# Tuning a helical minibinder against an EF-hand protein

A glutamate on one of the target's helices makes a striking landmark: in the starting model, arginine, asparagine and tyrosine side chains from the binder all gather around it. The target is an EF-hand domain-containing protein from Lophotrochozoa, and the binder is a 64-residue design with two helices joined by a loop.

Target sequence: MVARKIPKEVQAIFDRYVKNNVRRLAKDEAIAMLEKEFSLAPEQANAMFESFDGDHNGIMSLYEFQQFYQCVGNSAQEMVKKFEELDADGSGKLDVEEAKVGLQASGLGEKEIDFFINSTKGKDGQIDIAQFGNLLFRLKVYEEKSKKKKK

Starting binder: SMLSYLRFFRIDLIAAIVIVQNRIRRGRNPKRMRKYLSSLMKSLKQTQKEIEEAEAAEAAAANQ

Here is the predicted structure of the unmutated complex.
């Protein structure tokens, strides 16, 4: 049976701000949690809150926080999974060619990929997992802007 | 904007750190995962510094 359990790490973060075992946070409390736990600026935490406050009641439930966490977690899971697949020797570093392979599924041309890689790679010409995640994120933003232009 | 981009990337870094920490705790490829964790923590520190610098630059521009 697929359980609808909320992960313990999500519960632990949220519960630090819960009072009297009521697992619901008012908007100001939820924004404070987002600012503190995720190091978000107030306007960014507000924008994130509004994105996941589906019923617009100004209250964040544990369930809504889980939806926020899953959205971010899916991007992070992709980052870790793709990097791990490319990092065959487990060194924690990719050369430029390995990074290119991981990015070719993005649908962008070779010149765009080369530009992003060269602007990201470290002094040793290699790319660690954080730099690879940065590349994935930048390419997704670029791709979304390209799609909007074509509409 | 660059600042919005950095703030969203910071969220991805934190989530990736949690994922990697959980793998280490469970004993899944802990040696490799510690290498990833080190890189992610270093990047988080640098990203936070860049956010603070960008915020300071925006504050200075707002006073002109």
């Amino acid at each position: 049976m697929v359980a609808r359990k909320i992960p313990k790490e999500v519960q632990a973060i949220f519960d630090r701000y819960v009072k009297n075992n009521v697992r619901r946070l008012a908007k100001d409390e939820a924004i404070a949690m987002l600012e503190k736990e995720f190091s978000l600026a107030p306007e960014q935490a507000n924008a994130m809150f509004e994105s996941f406050d589906g019923d617009h009641n100004g209250i964040m439930s544990l369930y809504e926080f889980q939806q926020f966490y899953q959205c971010v977690g899916n991007s992070a899971q992709e980052m870790v999974k793709k990097f791990e697949e490319l990092d065959a020797d487990g060194s924690g570093k990719l050369d430029v060619e390995e990074a290119k392979v991981g990015l070719q599924a993005s649908g962008l041309g070779e010149k765009e990929i080369d530009f992003f890689i060269n602007s990201t790679k470290g002094k040793d010409g290699q790319i660690d997992i954080a730099q690879f995640g940065n590349l994935l994120f930048r390419l997704k933003v670029y791709e979304e802007k390209s799609k909007k232009k074509k509409k | 904007s660059m600042l919005s981009y950095l703030r969203f990337f910071r969220i991805d870094l934190i989530a990736a750190i949690v994922i990697v920490q959980n793998r280490i705790r469970r004993g899944r490829n802990p040696k490799r995962m510690r290498k990833y964790l080190s890189s992610l923590m270093k990047s988080l520190k640098q990203t936070q510094k860049e956010i603070e610098e960008a915020e300071a630059a925006e504050a200075a521009a707002a006073n002109q």

Every structure and binding outcome here is a computed prediction, with no experimental measurement behind it. Each variant makes its swaps in the current lead, the best binder so far, and is compared with it.

## The binder's outer ends

The first variant is S4E+E55I. Binder S4, early in helix 1, and E55, late in helix 2, have no steady contact with the target. After these swaps, the binder is predicted to hold on more tightly than the starting design does. Neither new side chain settles against the target either, so contacts don't explain the gain. Both swaps are carried forward in the new lead.

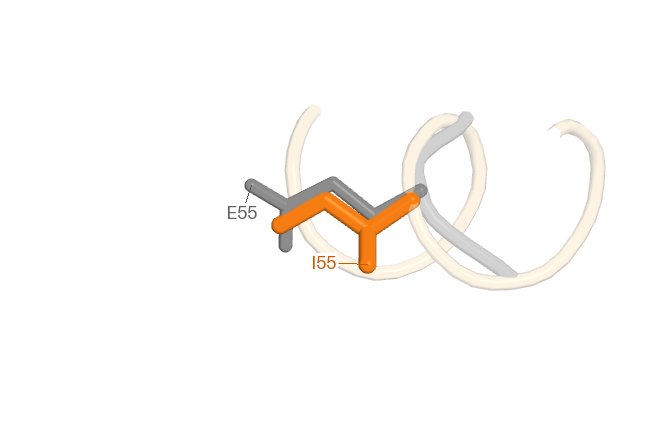
E55I, with the old binder overlaid on the new pose and no target residue near enough to draw; close-ups show old side chains in gray, new ones in orange and target residues in blue. These views use one predicted model apiece and draw its polar contacts as dashes; the description keeps to bonds found in a majority of the models.

## The tyrosine site

In L13V+Y36F, binder L13 on helix 1 starts out against target A130. Binder Y36, on helix 2, nestles among target F83, E84, G92 and I129 and hydrogen-bonds to D87. The modelled interface after these swaps is far less stable. V13 falls short of A130, while F36 keeps most of the ring's packing but loses target G92 and, lacking a hydroxyl, the bond to D87. Either loss could matter, and a new contact between binder L44 and target Q44 does not compensate.

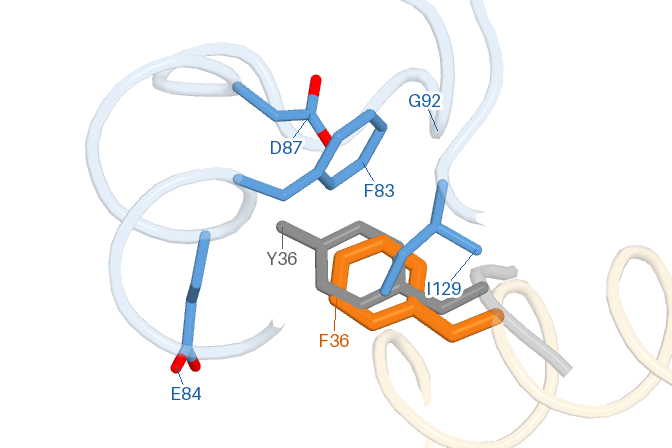
Y36F beside target F83, E84, D87, G92 and I129.

V18I+Y36L changes the same tyrosine along with binder V18, which rests on target F38 and L40 from helix 1. We'd expect binding to be much weaker than the current lead's. I18 adds target F68, but L36 retains only F83 and I129. Binder R32 also stops packing against target E84, where binder M33 now makes contact. The likelier problem is that leucine supplies neither a broad ring nor a hydrogen bond.

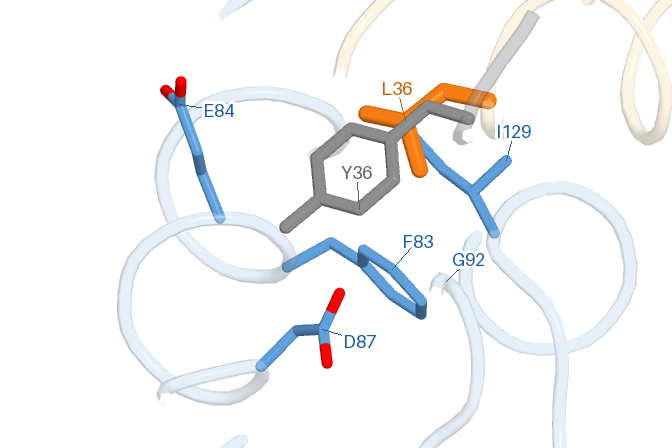
Y36L among target F83, E84, D87, G92 and I129.

## The flanks of the interface

R10K+K35A alters both helices. Binder R10 lies against target A47, and binder K35 hydrogen-bonds to the backbone of G90 in a target loop. The pair is predicted to reduce affinity. K10 only grazes target Q44, and A35 only grazes S91. Although binder R32 gains a bond to the target's D87 backbone, the shorter side chains give up their old contacts, which may account for the drop.

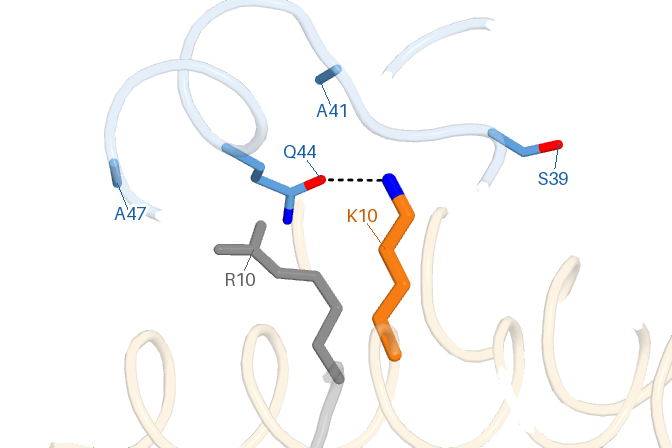
R10K near target S39, A41, Q44 and A47.

## Along helix 1

F8D+F9Y changes neighboring rings: binder F8 leans on target F137, and binder F9 on N134 and F137. Predicted affinity falls sharply. The model finds no reliable placement for the binder, so new contacts cannot be read. A short, charged aspartate may be a poor neighbor for F137, or the tyrosine's added hydroxyl may not fit.

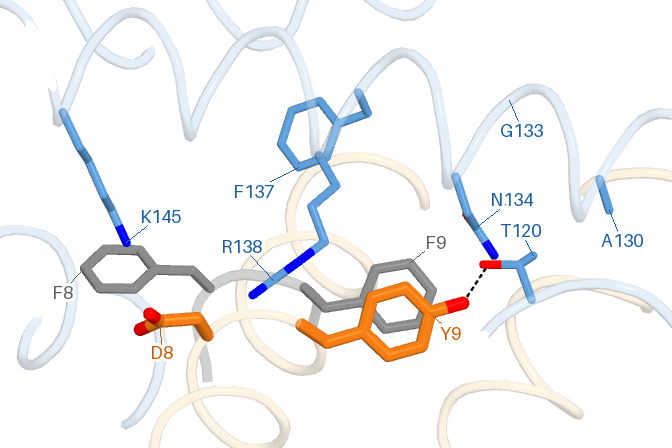
F8D+F9Y with target residues including G133, N134, F137 and R138.

V18I+I19R pairs the valine on target F38 and L40 with binder I19, which sits against target A76, Q77 and V80. This variant may well bind far less tightly than the current lead. Its position on the target becomes uncertain. Pushing a long, charged arginine into a largely nonpolar patch is a plausible cause, though V18I may contribute.

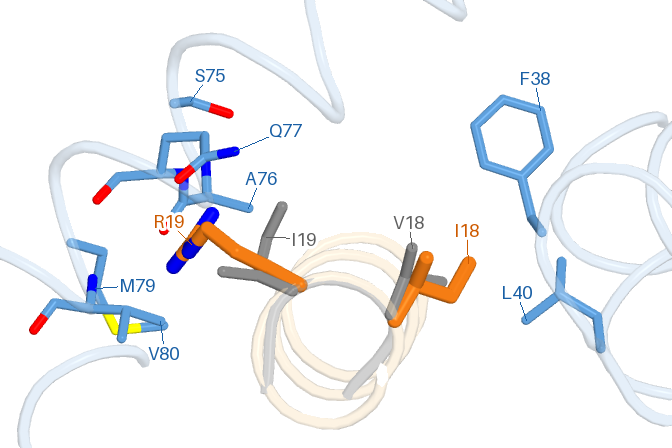
V18I+I19R overlaid on the lead's pose, with target F38, L40, A76, Q77 and V80 among the residues drawn.

In R10K+I11F, the binder's R10 starts against target A47 and its I11 against M48 and S51. After these swaps, the binder is expected to grip more loosely than the current lead. F11 keeps both partners and adds A47, and binder A16 reaches target M79, yet K10 again just brushes Q44. The extra packing brings no net benefit, and suspicion falls partly on the recurring lysine.

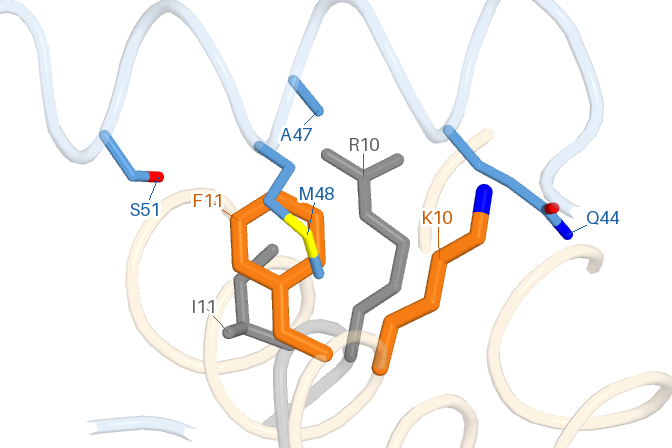
R10K+I11F beside target Q44, A47, M48 and S51.

## The acidic patch

R32E+K35E reverses two charges on helix 2. Binder R32 forms a salt bridge and a backbone hydrogen bond with target E84 and touches G90, whose backbone also binds the binder's K35. The predicted interface is much less stable. E32 sits close to target E84 and D87, while E35 hardly reaches S91. The binder shifts, and its L13 leaves target A130. Repulsion between like charges is a likely reason, and glutamate normally cannot donate the hydrogen bonds that the basic side chains did.

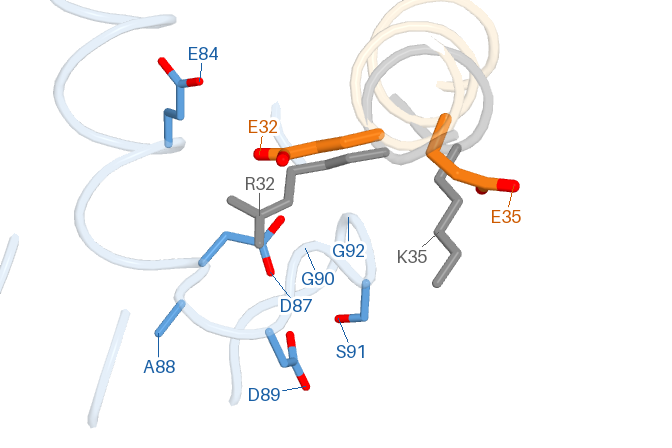
R32E+K35E facing target E84 and the stretch from D87 to G92.

## The middle of helix 1

A15D+A16Q replaces two small residues. Binder A15 sits on target V72, and binder A16 lightly touches A76, M79 and V80. For this variant, we'd expect binding far weaker than the current lead's. No dependable pose emerges. The alanines probably let the helix lie close to a nonpolar surface, where larger polar groups would be cramped and stripped of water.

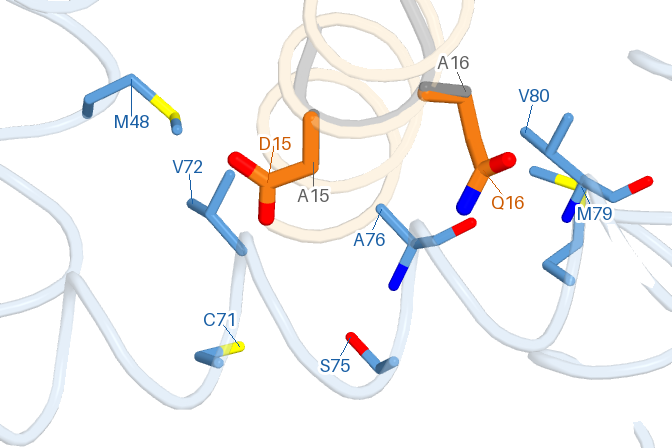
A15D+A16Q overlaid on the lead's pose, near target residues including V72, A76, M79 and V80.

I11M+N29D changes binder I11, against target M48 and S51, and binder N29, a loop residue hydrogen-bonded to target E84. The pair is predicted to roughly preserve affinity. The flexible M11 contacts target M48, F52, F68 and V72, while D29 puts a negative charge near E84. Elsewhere, binder R28 forms a salt bridge with E84, binder R32 bonds to the D87 backbone, and binder A16 meets target M79. Gains and losses may cancel, and the lead stays as it is.

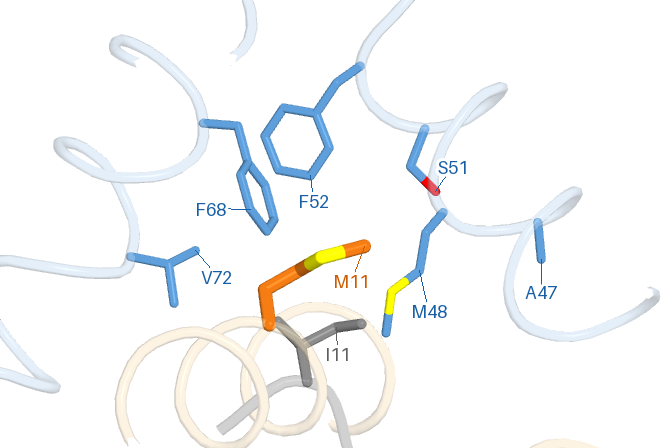
I11M among target A47, M48, S51, F52, F68 and V72.

## Helix 2 against E84 and D87

R32D+Y36W replaces the binder arginine paired with target E84 and the binder tyrosine bonded to D87. Computed affinity is greatly reduced. The binder has no well-defined position, leaving two suspects: aspartate brings negative charge to an acidic patch, and tryptophan may be too bulky for the tyrosine's niche.

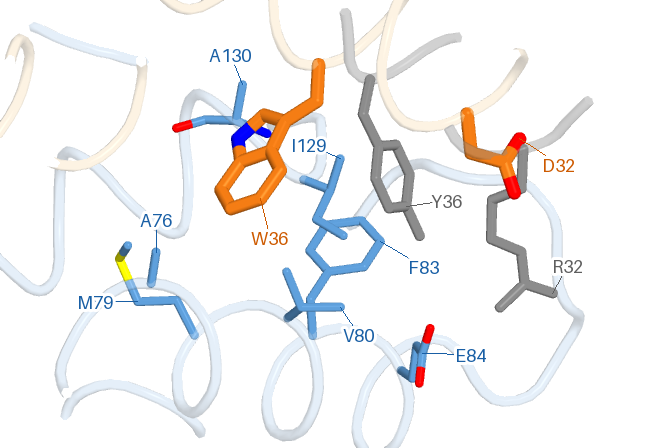
R32D+Y36W with target residues including V80, F83, E84 and I129.

V18I+Y36R again changes the binder valine on target F38 and L40, together with the tyrosine between target F83, D87 and I129. This variant may well bind much less tightly than the current lead. It yields no trustworthy pose. Arginine might seem suited to the nearby acids, but the site probably needs a ring and a well-placed hydroxyl together. V18I again prevents a clean assignment.

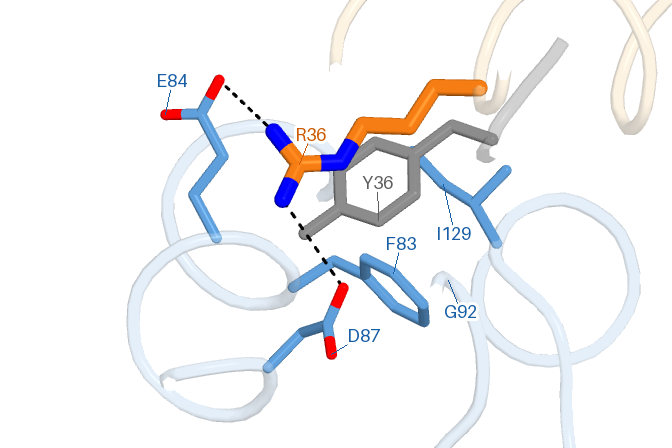
Y36R with target F83, E84, D87, G92 and I129.

## Around target F137

F8N+D12E changes two residues a turn apart on helix 1. Binder F8 rests on target F137, which binder D12 only skims. After these swaps, the modelled binder holds on more tightly than the current lead does. N8 still contacts F137, while E12 lies against target C71 and F137 and hydrogen-bonds to S75. New hydrogen bonds also join binder Q21 to the target's S39 backbone, binder R23 to Q77, and binder R32 to the D87 backbone.

Glutamate's extra carbon plausibly supplies useful reach, although neither swap is tested separately. Position 8 evidently can do without a ring in this setting, so the earlier trouble with F8D+F9Y may lie in the charge or the tyrosine. This variant becomes the current lead, carrying S4E+F8N+D12E+E55I.

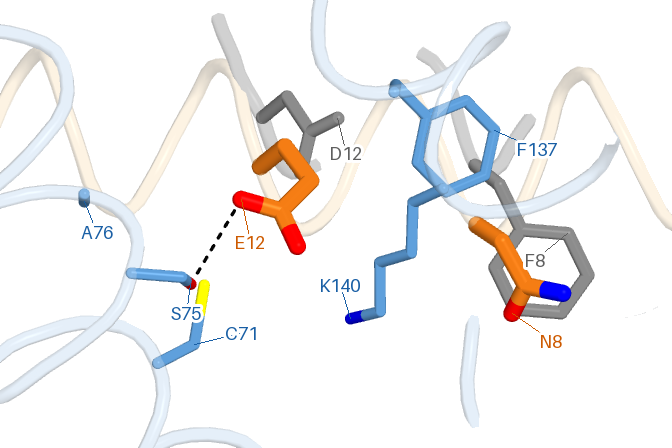
F8N+D12E beside target C71, S75, A76, F137 and K140.

## Around target V80

In A16R+R23I, binder A16 starts in light contact with target A76, M79 and V80. Binder R23, late in helix 1, hydrogen-bonds to target Q77 and forms a salt bridge with E84. The interface is predicted to be far less stable. The model cannot place the binder with confidence. Arginine may crowd position 16, as glutamine may have done, and isoleucine cannot supply either polar interaction at 23.

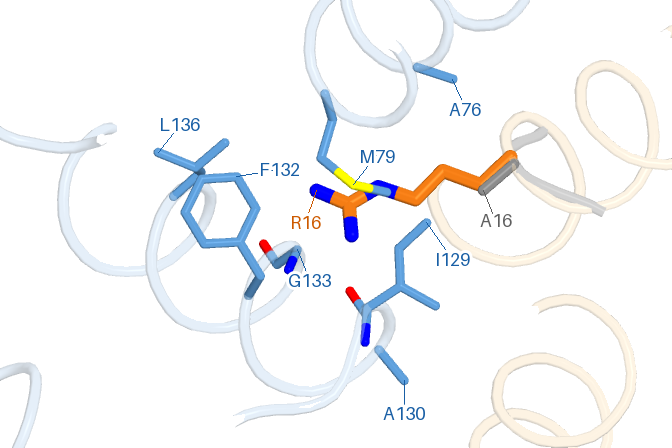
A16R overlaid on the lead's pose, with target residues including A76, M79, I129, A130 and G133.

L13F+V20A enlarges binder L13, which touches target A130, and trims binder V20, which touches V80. We'd expect weaker binding than the current lead's. F13 finds no partner beyond A130, A20 loses steady contact, and binder R32 comes away from target G90. The added bulk seems to buy nothing, while the alanine may leave a gap.

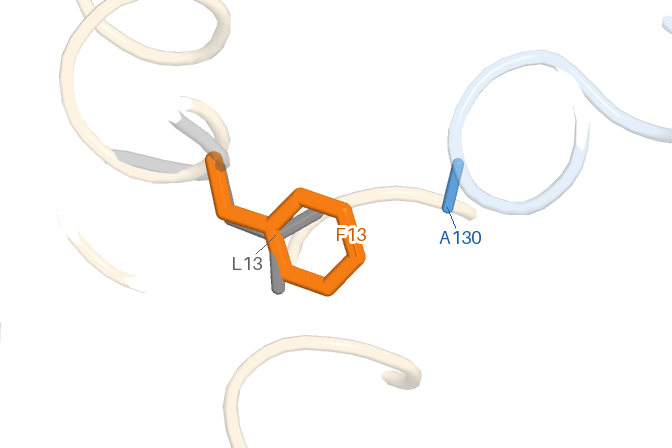
L13F next to target A130.

## The polar rim

R25K+K35I changes binder R25, a helix 1 residue that grazes target S39, and binder K35, bonded to the target's G90 backbone. The pair is predicted to reduce affinity greatly. K25 has no stable partner, and I35 merely brushes target G90, S91 and G92. Farther away, binder F9 gains target G133, but binder R7 loses a hydrogen bond to S51 and binder R10 lets go of A47. Like alanine and glutamate, isoleucine cannot replace lysine's bond to the loop, and that loss may unsettle the wider interface.

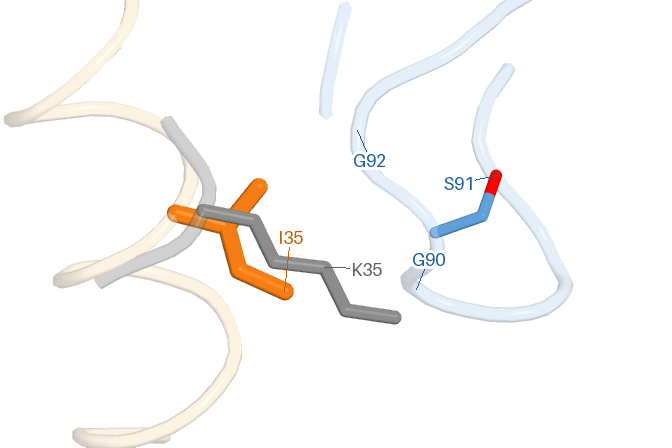
K35I alongside target G90, S91 and G92.

R23P+N29D replaces two partners of target E84: binder R23, which also bonds to Q77, and binder N29. Predicted affinity is much lower. Neither new residue keeps a steady contact, and binder R7, R10 and Q21 lose polar links to target S51, E50 and S39, respectively. Since N29D was tolerated alongside I11M, proline is the stronger suspect, as it removes the salt bridge and tends to disrupt helices.

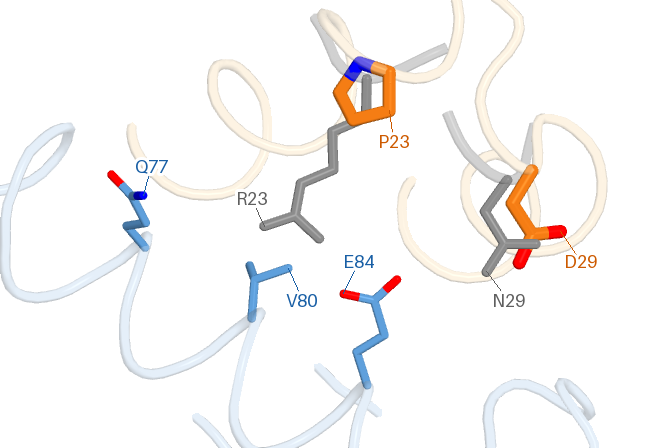
R23P+N29D near target Q77, V80 and E84.

## The early turns of helix 1

F9I+R10L changes binder F9, on target N134 and F137, and binder R10. In the current lead, R10 lies against target A47, hydrogen-bonds to its backbone and to S51, and forms a salt bridge with E50. This variant may well bind about as tightly as the current lead. I9 keeps both of the ring's partners, while L10 simply rests on S51. Other contacts rearrange, with binder I11 trading target S51 for F68 and binder Q21 bonding to Q44. The arginine's polar links appear replaceable, perhaps because exposed bonds compete with water. The lead is retained.

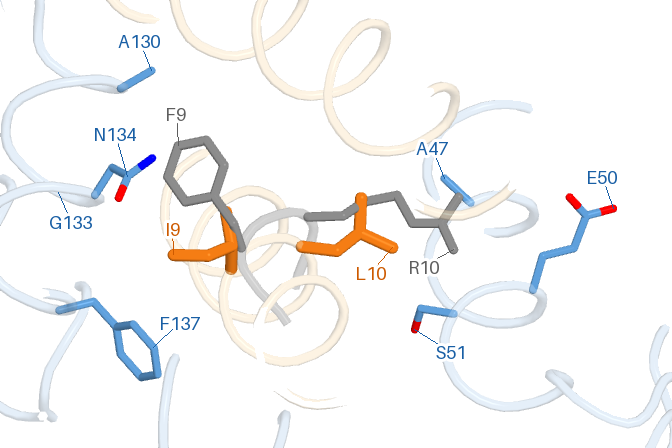
F9I+R10L with target residues including A47, E50, S51, N134 and F137.

R10K+I11L changes that arginine together with binder I11, now seated on target M48, S51 and F52. After these swaps, the binder is predicted to hold on more loosely than the current lead. K10 scarcely reaches S51, and L11 scarcely reaches target V72. Binder Y5 gains target V141, but binder V18, I19 and R23 lose L40, V72 and Q77, respectively. Because R10L was tolerated, the missing arginine bonds are an incomplete explanation. Poorer packing at both positions may change how the helix sits.

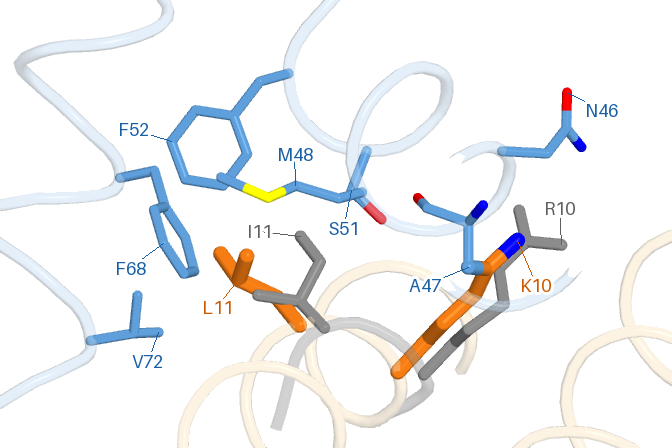
R10K+I11L with target residues including A47, M48, S51, F52 and V72.

## The complex as a whole

The best design overall is S4E+F8N+D12E+E55I. It is predicted to bind far better than the starting design, and its interface is modelled with confidence.

Final binder: SMLEYLRNFRIELIAAIVIVQNRIRRGRNPKRMRKYLSSLMKSLKQTQKEIEEAIAAEAAAANQ

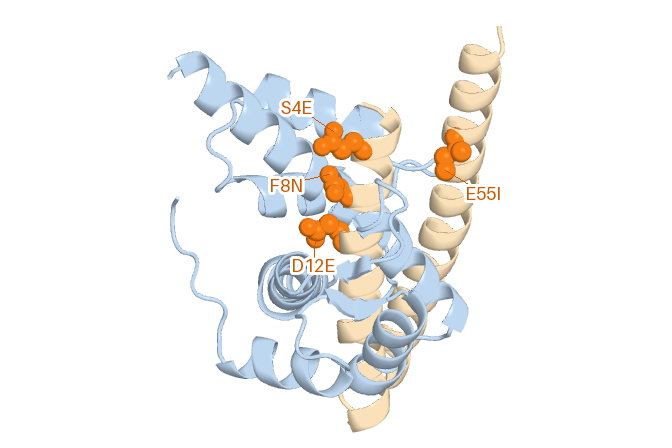
The final complex, with the target in pale blue, the binder in pale orange and side chains that differ from the start as orange spheres.

## What the predictions favor

Because the swaps come in pairs, preferences at individual positions remain inferences. Along helix 1, the predictions favor a close nonpolar fit: binder I11 against target M48 and F52, I14 and V18 around target L40, L13 on A130, and I19 and V20 on V80. Small residues suit binder positions 15 and 16, and a charge at 19 looks best avoided.

Near target F137, the favored pairing is binder N8 with E12, which reaches target S75. Binder position 9 tolerates phenylalanine or isoleucine. Position 10 accepts arginine or, alongside I9, leucine, whereas every variant with lysine there is predicted to bind more weakly.

Around target E84, D87 and G90, the predictions favor basic side chains at binder positions 23, 32 and 35, and tyrosine at 36 for its combined packing and hydrogen bond. They argue against acids at 32 or 35, proline at 23, and any of the replacements tried for that tyrosine.